Shaping a minibinder against an acyl-CoA-binding protein

The target is an acyl-CoA-binding protein from Flavobacteriaceae, a member of a family of small helical proteins that carry acyl-CoA esters. The site is largely helical and mixes exposed aliphatic and aromatic side chains with polar ones.

Target sequence: MDSLDKEFEEAYTKISEEAINLPPDVMLRIYAYYKQATQGLSHKDFENMSQSLKNSFKFNAWTQVSHLSTEEAKREYIKIAHEIFKEN

The starting binder has 79 residues and meets the site with two helices and a C-terminal loop.

Starting sequence: MTKRQKEELKFQETQIKQFKKKLKEKKKEAKKTGDEDIKELVKEMKKAIKIMEKELKEATKMYLNGESSLYEDIFSLNV

Here is the predicted structure of the unmutated complex.
Amino acid sequence: MDSLDKEFEEAYTKISEEAINLPPDVMLRIYAYYKQATQGLSHKDFENMSQSLKNSFKFNAWTQVSHLSTEEAKREYIKIAHEIFKEN
Amino acid sequence: MTKRQKEELKFQETQIKQFKKKLKEKKKEAKKTGDEDIKELVKEMKKAIKIMEKELKEATKMYLNGESSLYEDIFSLNV
């Protein structure tokens, strides 16, 4: 596991355990970068993303970052974690 | 309508505009590639946009009638 993967895993753990009361736009960005970093838009499970209003917002957020590579998405996710927890 | 309700409606409006722009891009990609997965993606994006537009219309009507906020209900997202 390289250092990017380690930082990404640490950011995921910290967000999952500690992030609370985030603004909706921040929560959607967290979801979108994580999805892109781990699964991407080429996944055939698209139909579940249009079944509800919440999933529709998540779906939109994911499509906005679908151009990013796995590495770019991981870096963006780590960046958000640092901003949330004010780790300059 | 409260300031918070107006902000919630504007947020939803902005999200729909972003999604519609992305849909246009994916329609072009579907035409150029013929990719079945991208065609299905386009189909699902259209359905999601319709849901979002209907809910924005309903939320606007509810707020004008003095009813409760939808903001907390639809943005309790897990990541």
């Amino acid at each position: 596991m390289d250092s990017l993967d380690k930082e990404f895993e640490e950011a995921y753990t910290k967000i999952s355990e500690e992030a609370i009361n985030l603004p909706p736009d921040v929560m959607l960005r967290i979801y979108a970068y994580y999805k892109q970093a781990t699964q991407g838009l080429s996944h055939k499970d698209f139909e579940n993303m249009s079944q509800s209003l919440k999933n529709s917002f998540k779906f939109n957020a994911w499509t906005q970052v679908s151009h990013l590579s796995t590495e770019e998405a991981k870096r963006e996710y780590i960046k958000i974690a640092h901003e949330i927890f004010k780790e300059n | 309508m409260t300031k918070r309700q107006k902000e919630e409606l504007k947020f939803q409006e902005t999200q729909i505009k972003q999604f519609k722009k992305k849909l246009k891009e994916k329609k072009k990609e579907a035409k150029k590639t013929g990719d079945e997965d991208i065609k299905e993606l386009v189909k699902e994006m259209k359905k999601a946009i319709k849901i979002m537009e209907k809910e924005l219309k309903e939320a606007t009507k509810m707020y004008l009638n003095g009813e409760s906020s939808l903001y907390e209900d639809i943005f309790s997202l897990n990541v």

Every structure and binding effect here is computed, and none is measured. Each candidate is built on, and compared with, the current lead, which is initially the starting design.

The first candidate is F19N+M52Y, and the current lead is predicted to be the better binder by far. In the lead, F19 on the first helix lies against target F59 and N60, while M52 on the second meets target S56 and F57. The variant has no reliable pose. Losing an aromatic ring or crowding the methionine's space could each be responsible.

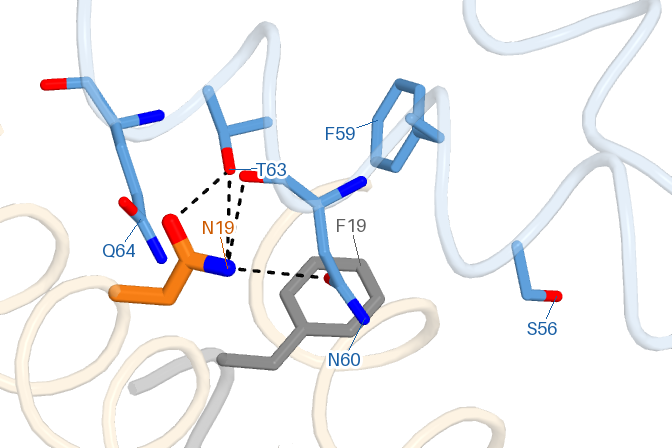
F19N near target F59, N60 and T63, with the old side chain gray, the new one orange and target residues blue. These views use one predicted model apiece and draw its polar contacts as dashes; the text counts only contacts that most of the models share.

With F11I+Q18S, the modelled interface is much poorer. Binder F11 normally covers target P24, D25 and L28, and Q18 makes a backbone hydrogen bond with target Q64. Both replacements shorten a first-helix side chain, but the model cannot place this binder convincingly, so the blame cannot be divided.

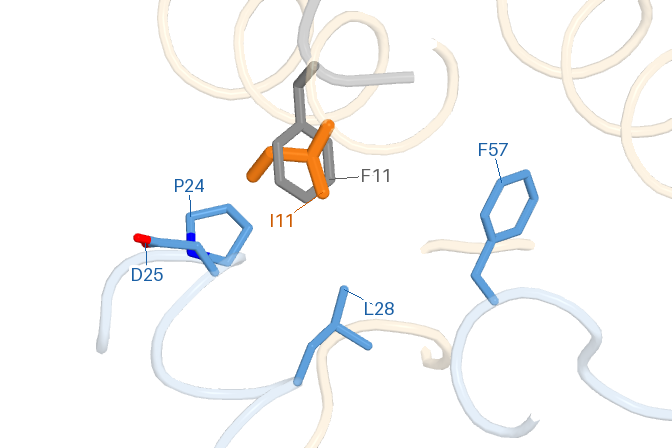
F11I beside target P24, D25, L28 and F57.

Once F19Y+E44G is introduced, the predicted interaction weakens sharply. Second-helix E44 ordinarily rests on target F46, E47 and F59 and hydrogen-bonds to target S50. Glycine removes that side chain and tends to loosen a helix, while tyrosine adds a hydroxyl to the ring at 19. No trustworthy pose emerges to tell these effects apart.

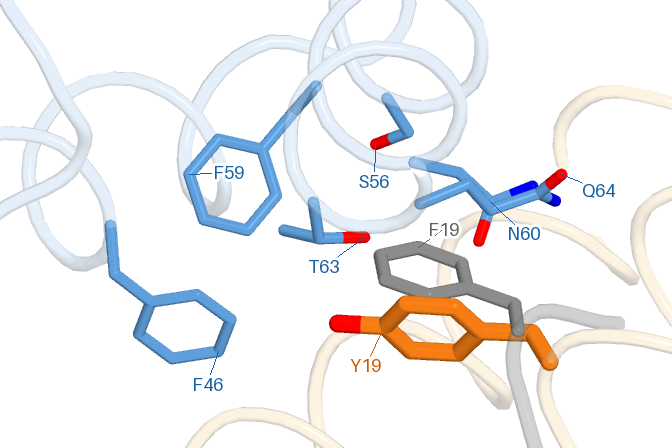
F19Y among target F46, F59, N60 and T63.

Predicted binding with F11H worsens greatly. Histidine keeps no steady hold on target P24, D25 or L28, and the backbone hydrogen bond from binder F19 to target N60 disappears. This single replacement suggests that a ring is not enough: the proline and leucine surfaces seem to need a larger, less polar one.

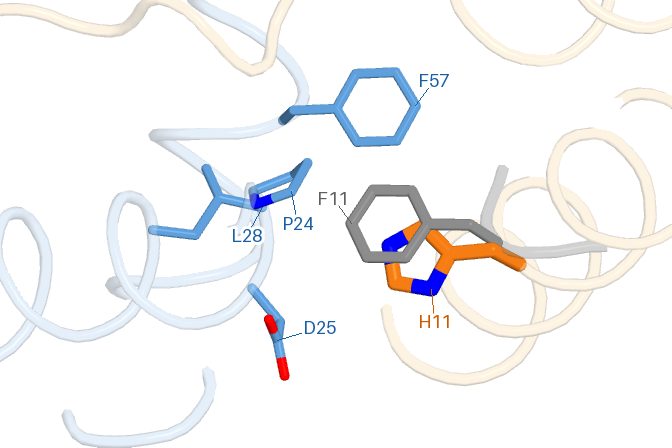
F11H with target P24, D25, L28 and F57.

Between the current lead and L41A+L77F, the prediction favors the lead. In the binder's loop, F77 touches the same target residues as leucine did: M27, L28, K54 and K58. On the second helix, A41 keeps target F46 but loses target F59, as does binder A48. I suspect the shortened residue 41, although the pair does not isolate it.

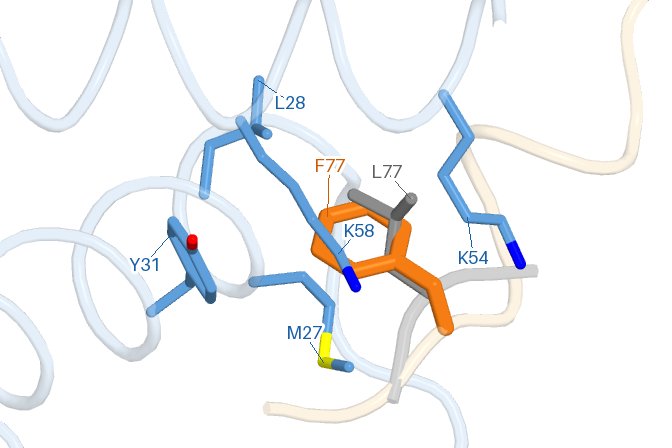
L77F against target M27, L28, K54 and K58.

Q15D+K26H is expected to make a far weaker interface. Binder Q15 sits against target F57 and hydrogen-bonds to N60, whereas binder K26 only grazes target S66. Aspartate is shorter, charged and lacks glutamine's amide donor, making it the likelier culprit, but there is no dependable pose to check.

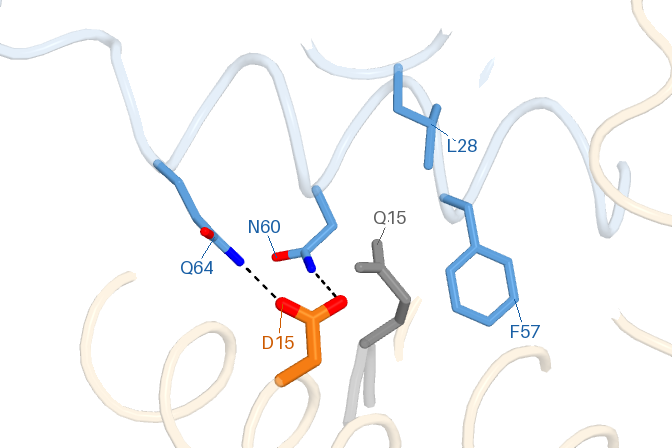
Q15D near target L28, F57, N60 and Q64.

With K22L+A48N in place, the computed interaction falls off steeply. Binder L22 retains the lysine's contacts with target T63 and Q64. Binder N48 still meets target S56 and F59 and gains a hydrogen bond to S56, but gives up target S50. The F19 backbone bond to target N60 also goes. Asparagine may be too large for the alanine's close fit, though the lost lysine could matter too.

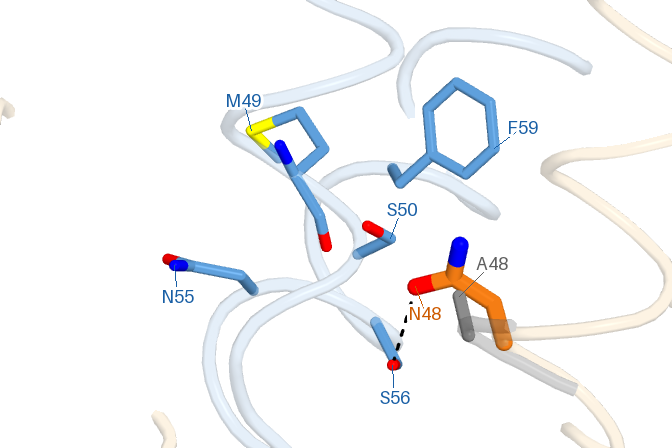
A48N beside target S50, S56 and F59.

Modelled binding with Q15M+I74K worsens. Binder M15 keeps target F57 and the backbone bond with N60, but loses glutamine's other hydrogen bond. In the loop, K74 holds target L53 yet lets go of F57, which isoleucine probably suits better. Binder I51 picks up target S52, while the F19 bond to target N60 and the V79 contact with target Y31 vanish. Either replacement could account for the decline.

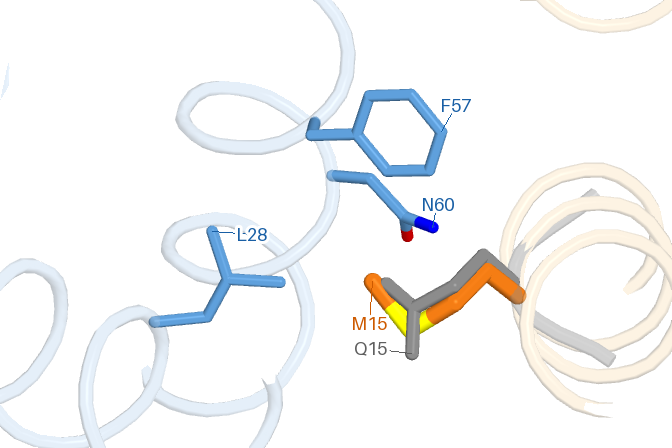
Q15M with target L28, F57 and N60.

Set against Q15W, the current lead is much the better predicted binder. Tryptophan keeps target F57 and the backbone bond with N60, and spreads onto L28, N60 and A61. However, glutamine's additional hydrogen bond is lost, along with the one from binder F19. Polar fit apparently matters more here than added surface.

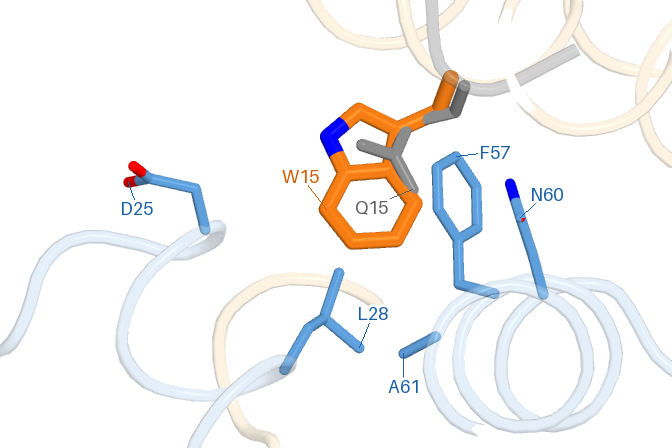
Q15W among target L28, F57, N60 and A61.

For V79L, the predicted interface is better than the lead's. At the binder's C-terminus, valine touches target M27, I30 and Y31, while leucine holds steadily to I30 alone. Its longer reach may suit that hydrophobic patch, but the contacts do not explain the gain. This variant becomes the current lead.

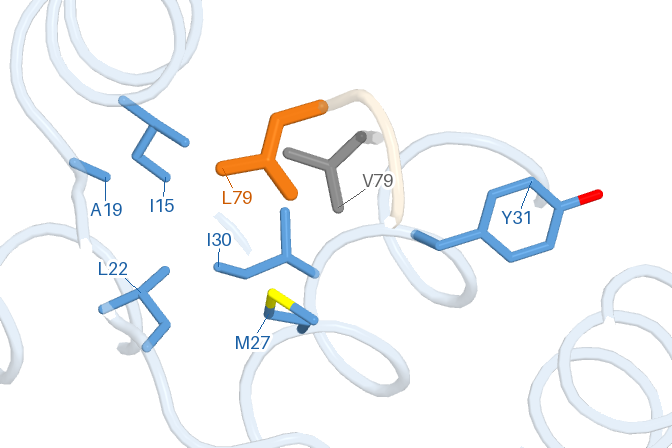
V79L near target M27, I30 and Y31.

Adding I51L+L70K strengthens the modelled interaction. Second-helix residue 51 shifts from target Q51 and L53 to S52, and binder E44 regains contact with target E47. Loop residue 70 has no steady target partner before or after. Leucine favors helices more than isoleucine does, and lysine suits solvent, so either might help indirectly. Both join V79L in the current lead.

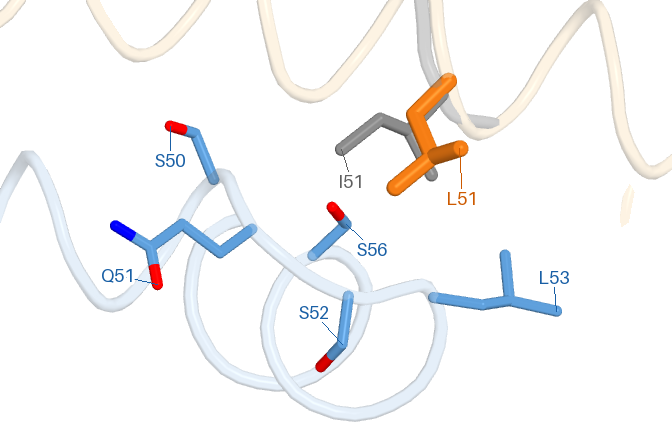
I51L beside target Q51, S52 and L53.

Predicted binding with F19Y+S76V drops a long way. In the lead, F19 still lies on target F59 and N60, and loop residue S76 makes a backbone hydrogen bond with target K54. Branched valine might disturb the loop, or the tyrosine hydroxyl might fit badly. The variant's pose is too uncertain to say.

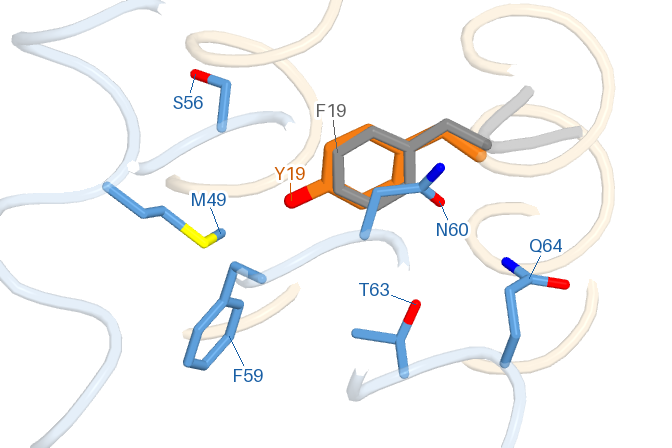
F19Y near target S56, F59, N60 and T63.

Of the current lead and D73P, neither is clearly the better predicted binder. Loop residue D73 just brushes target K54, and proline makes no lasting contact. Binder E40 loses target F46 and binder L77 loses target L28, with little apparent cost. The position seems tolerant, and the lead stays.

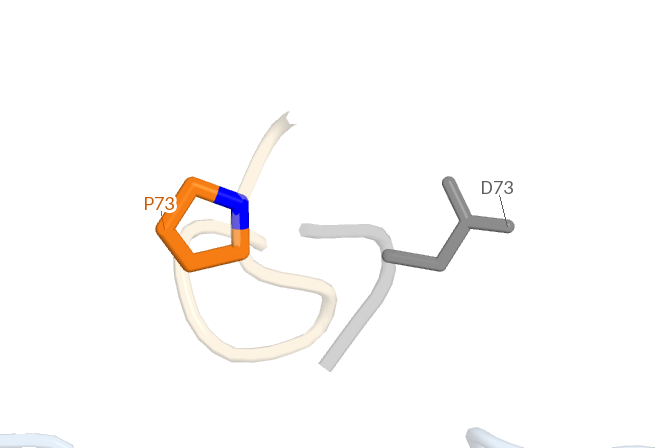
D73P, with the old binder laid onto the new pose and no target residue close enough to draw.

L41P+K47M gives a much poorer computed interface. Binder P41 keeps target F46 but loses F59, while residue 47 only skims target S50 as either lysine or methionine. Binder E44 and M45 also part from target E47 and T63, respectively. Proline is the natural suspect, since it both shortens the side chain and interrupts helical hydrogen bonding.

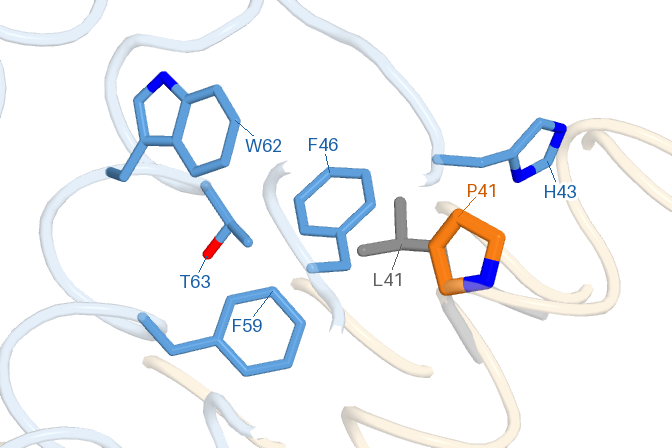
L41P with target F46, F59, W62 and T63.

After L79F, the predicted interaction is essentially unchanged. The terminal side chain moves from target I30 and Y31, both touched by leucine in the current lead, to M27, L28 and K58. This end of the binder appears able to trade one largely nonpolar surface for another. Leucine is retained.

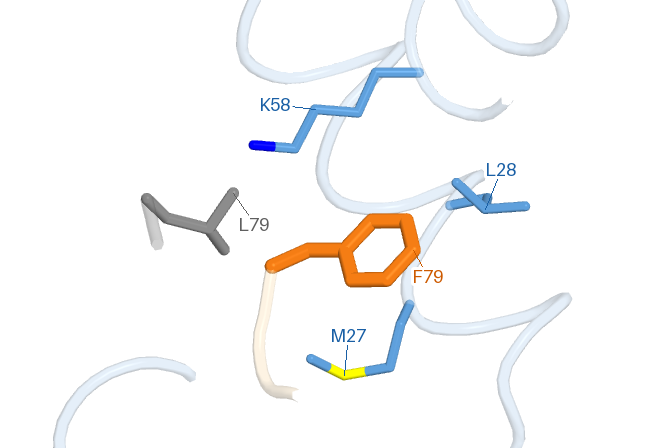
L79F near target M27, L28 and K58, with the old binder laid onto the new pose.

Binding with L41V is predicted to worsen. Like alanine and proline, valine touches target F46 but not F59, and binder M45 loses target T63. With only one replacement involved, this supports the idea that leucine's length is needed to bridge the two phenylalanines.

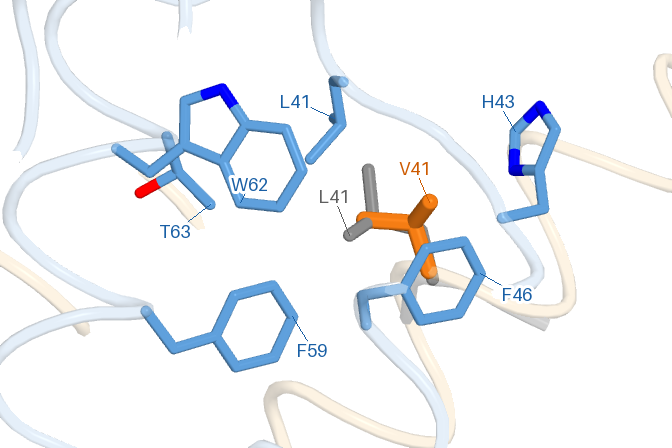
L41V beside target F46, F59 and T63.

Comparing F11L with the current lead, the model prefers the lead. Binder F11 now spans target P24, D25, L28 and F57, whereas leucine reaches only P24. The contacts of binder E44 with target E47 and binder M45 with target T63 also lapse. Together with the histidine result, this suggests that position 11 needs both breadth and hydrophobicity.

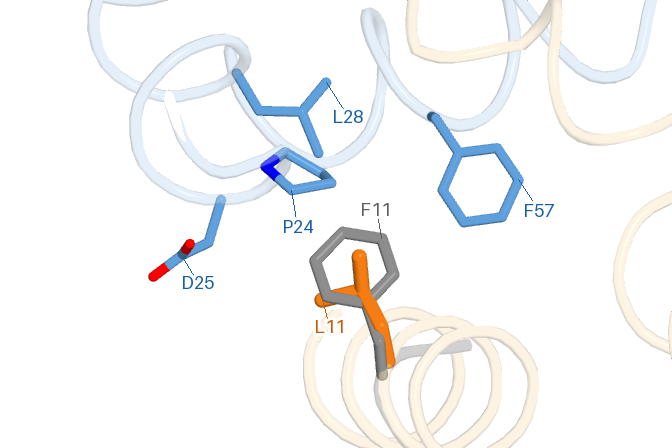
F11L against target P24, D25, L28 and F57.

F19Y alone is expected to give a far weaker interface. Tyrosine stays on target N60 but leaves F59. Binder Q18 loses its hydrogen bond to target N60 and its contact with Q64, and binder E44 loses target E47, although binder E40 gains a hydrogen bond to target H43. The hydroxyl probably cannot be accommodated where phenylalanine sits, which could also explain both paired candidates containing F19Y.

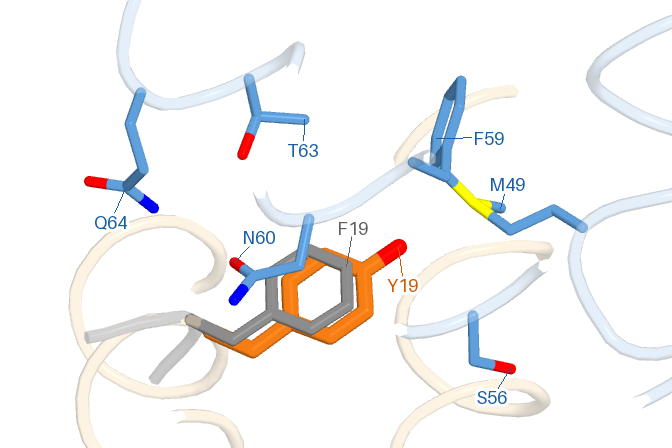
F19Y among target S56, F59, N60 and Q64.

The best design overall carries I51L+L70K+V79L. It has a confidently modelled interface and is predicted to bind far better than the start.

Final sequence: MTKRQKEELKFQETQIKQFKKKLKEKKKEAKKTGDEDIKELVKEMKKAIKLMEKELKEATKMYLNGESSKYEDIFSLNL

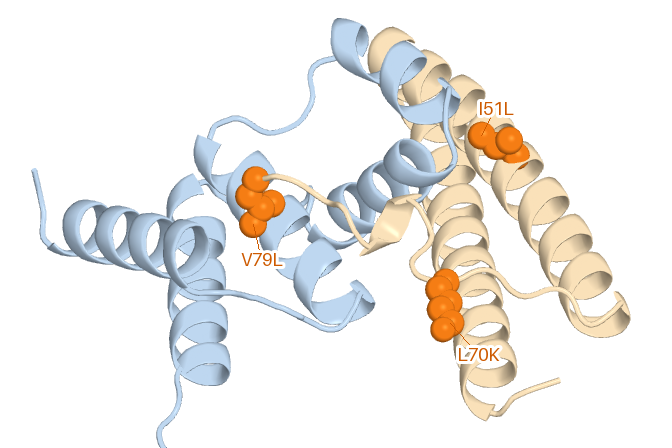
The final complex, with the target pale blue, the binder pale orange and side chains that differ from the start as orange spheres.

The predictions favor a binder that covers the target's exposed hydrophobic residues with closely fitted side chains. Position 11 wants phenylalanine across target P24, L28 and F57. Position 19 wants phenylalanine against target F59, and position 41 a leucine long enough to join target F46 and F59. Beside these, glutamine is preferred at 15, where it hydrogen-bonds to target N60. Binder Q18, K22, E44, A48, M52, I74, S76 and L77 fill out the interface and are sensible to keep, though they were changed only in pairs.

The room for change lies toward the edges. Leucine or phenylalanine suits position 79, proline is tolerated at 73, and leucine at 51 is favored together with lysine at 70. The predictions argue against smaller or more polar residues at 11, a hydroxyl on the ring at 19, shorter side chains at 41, and bulk in place of the amide at 15.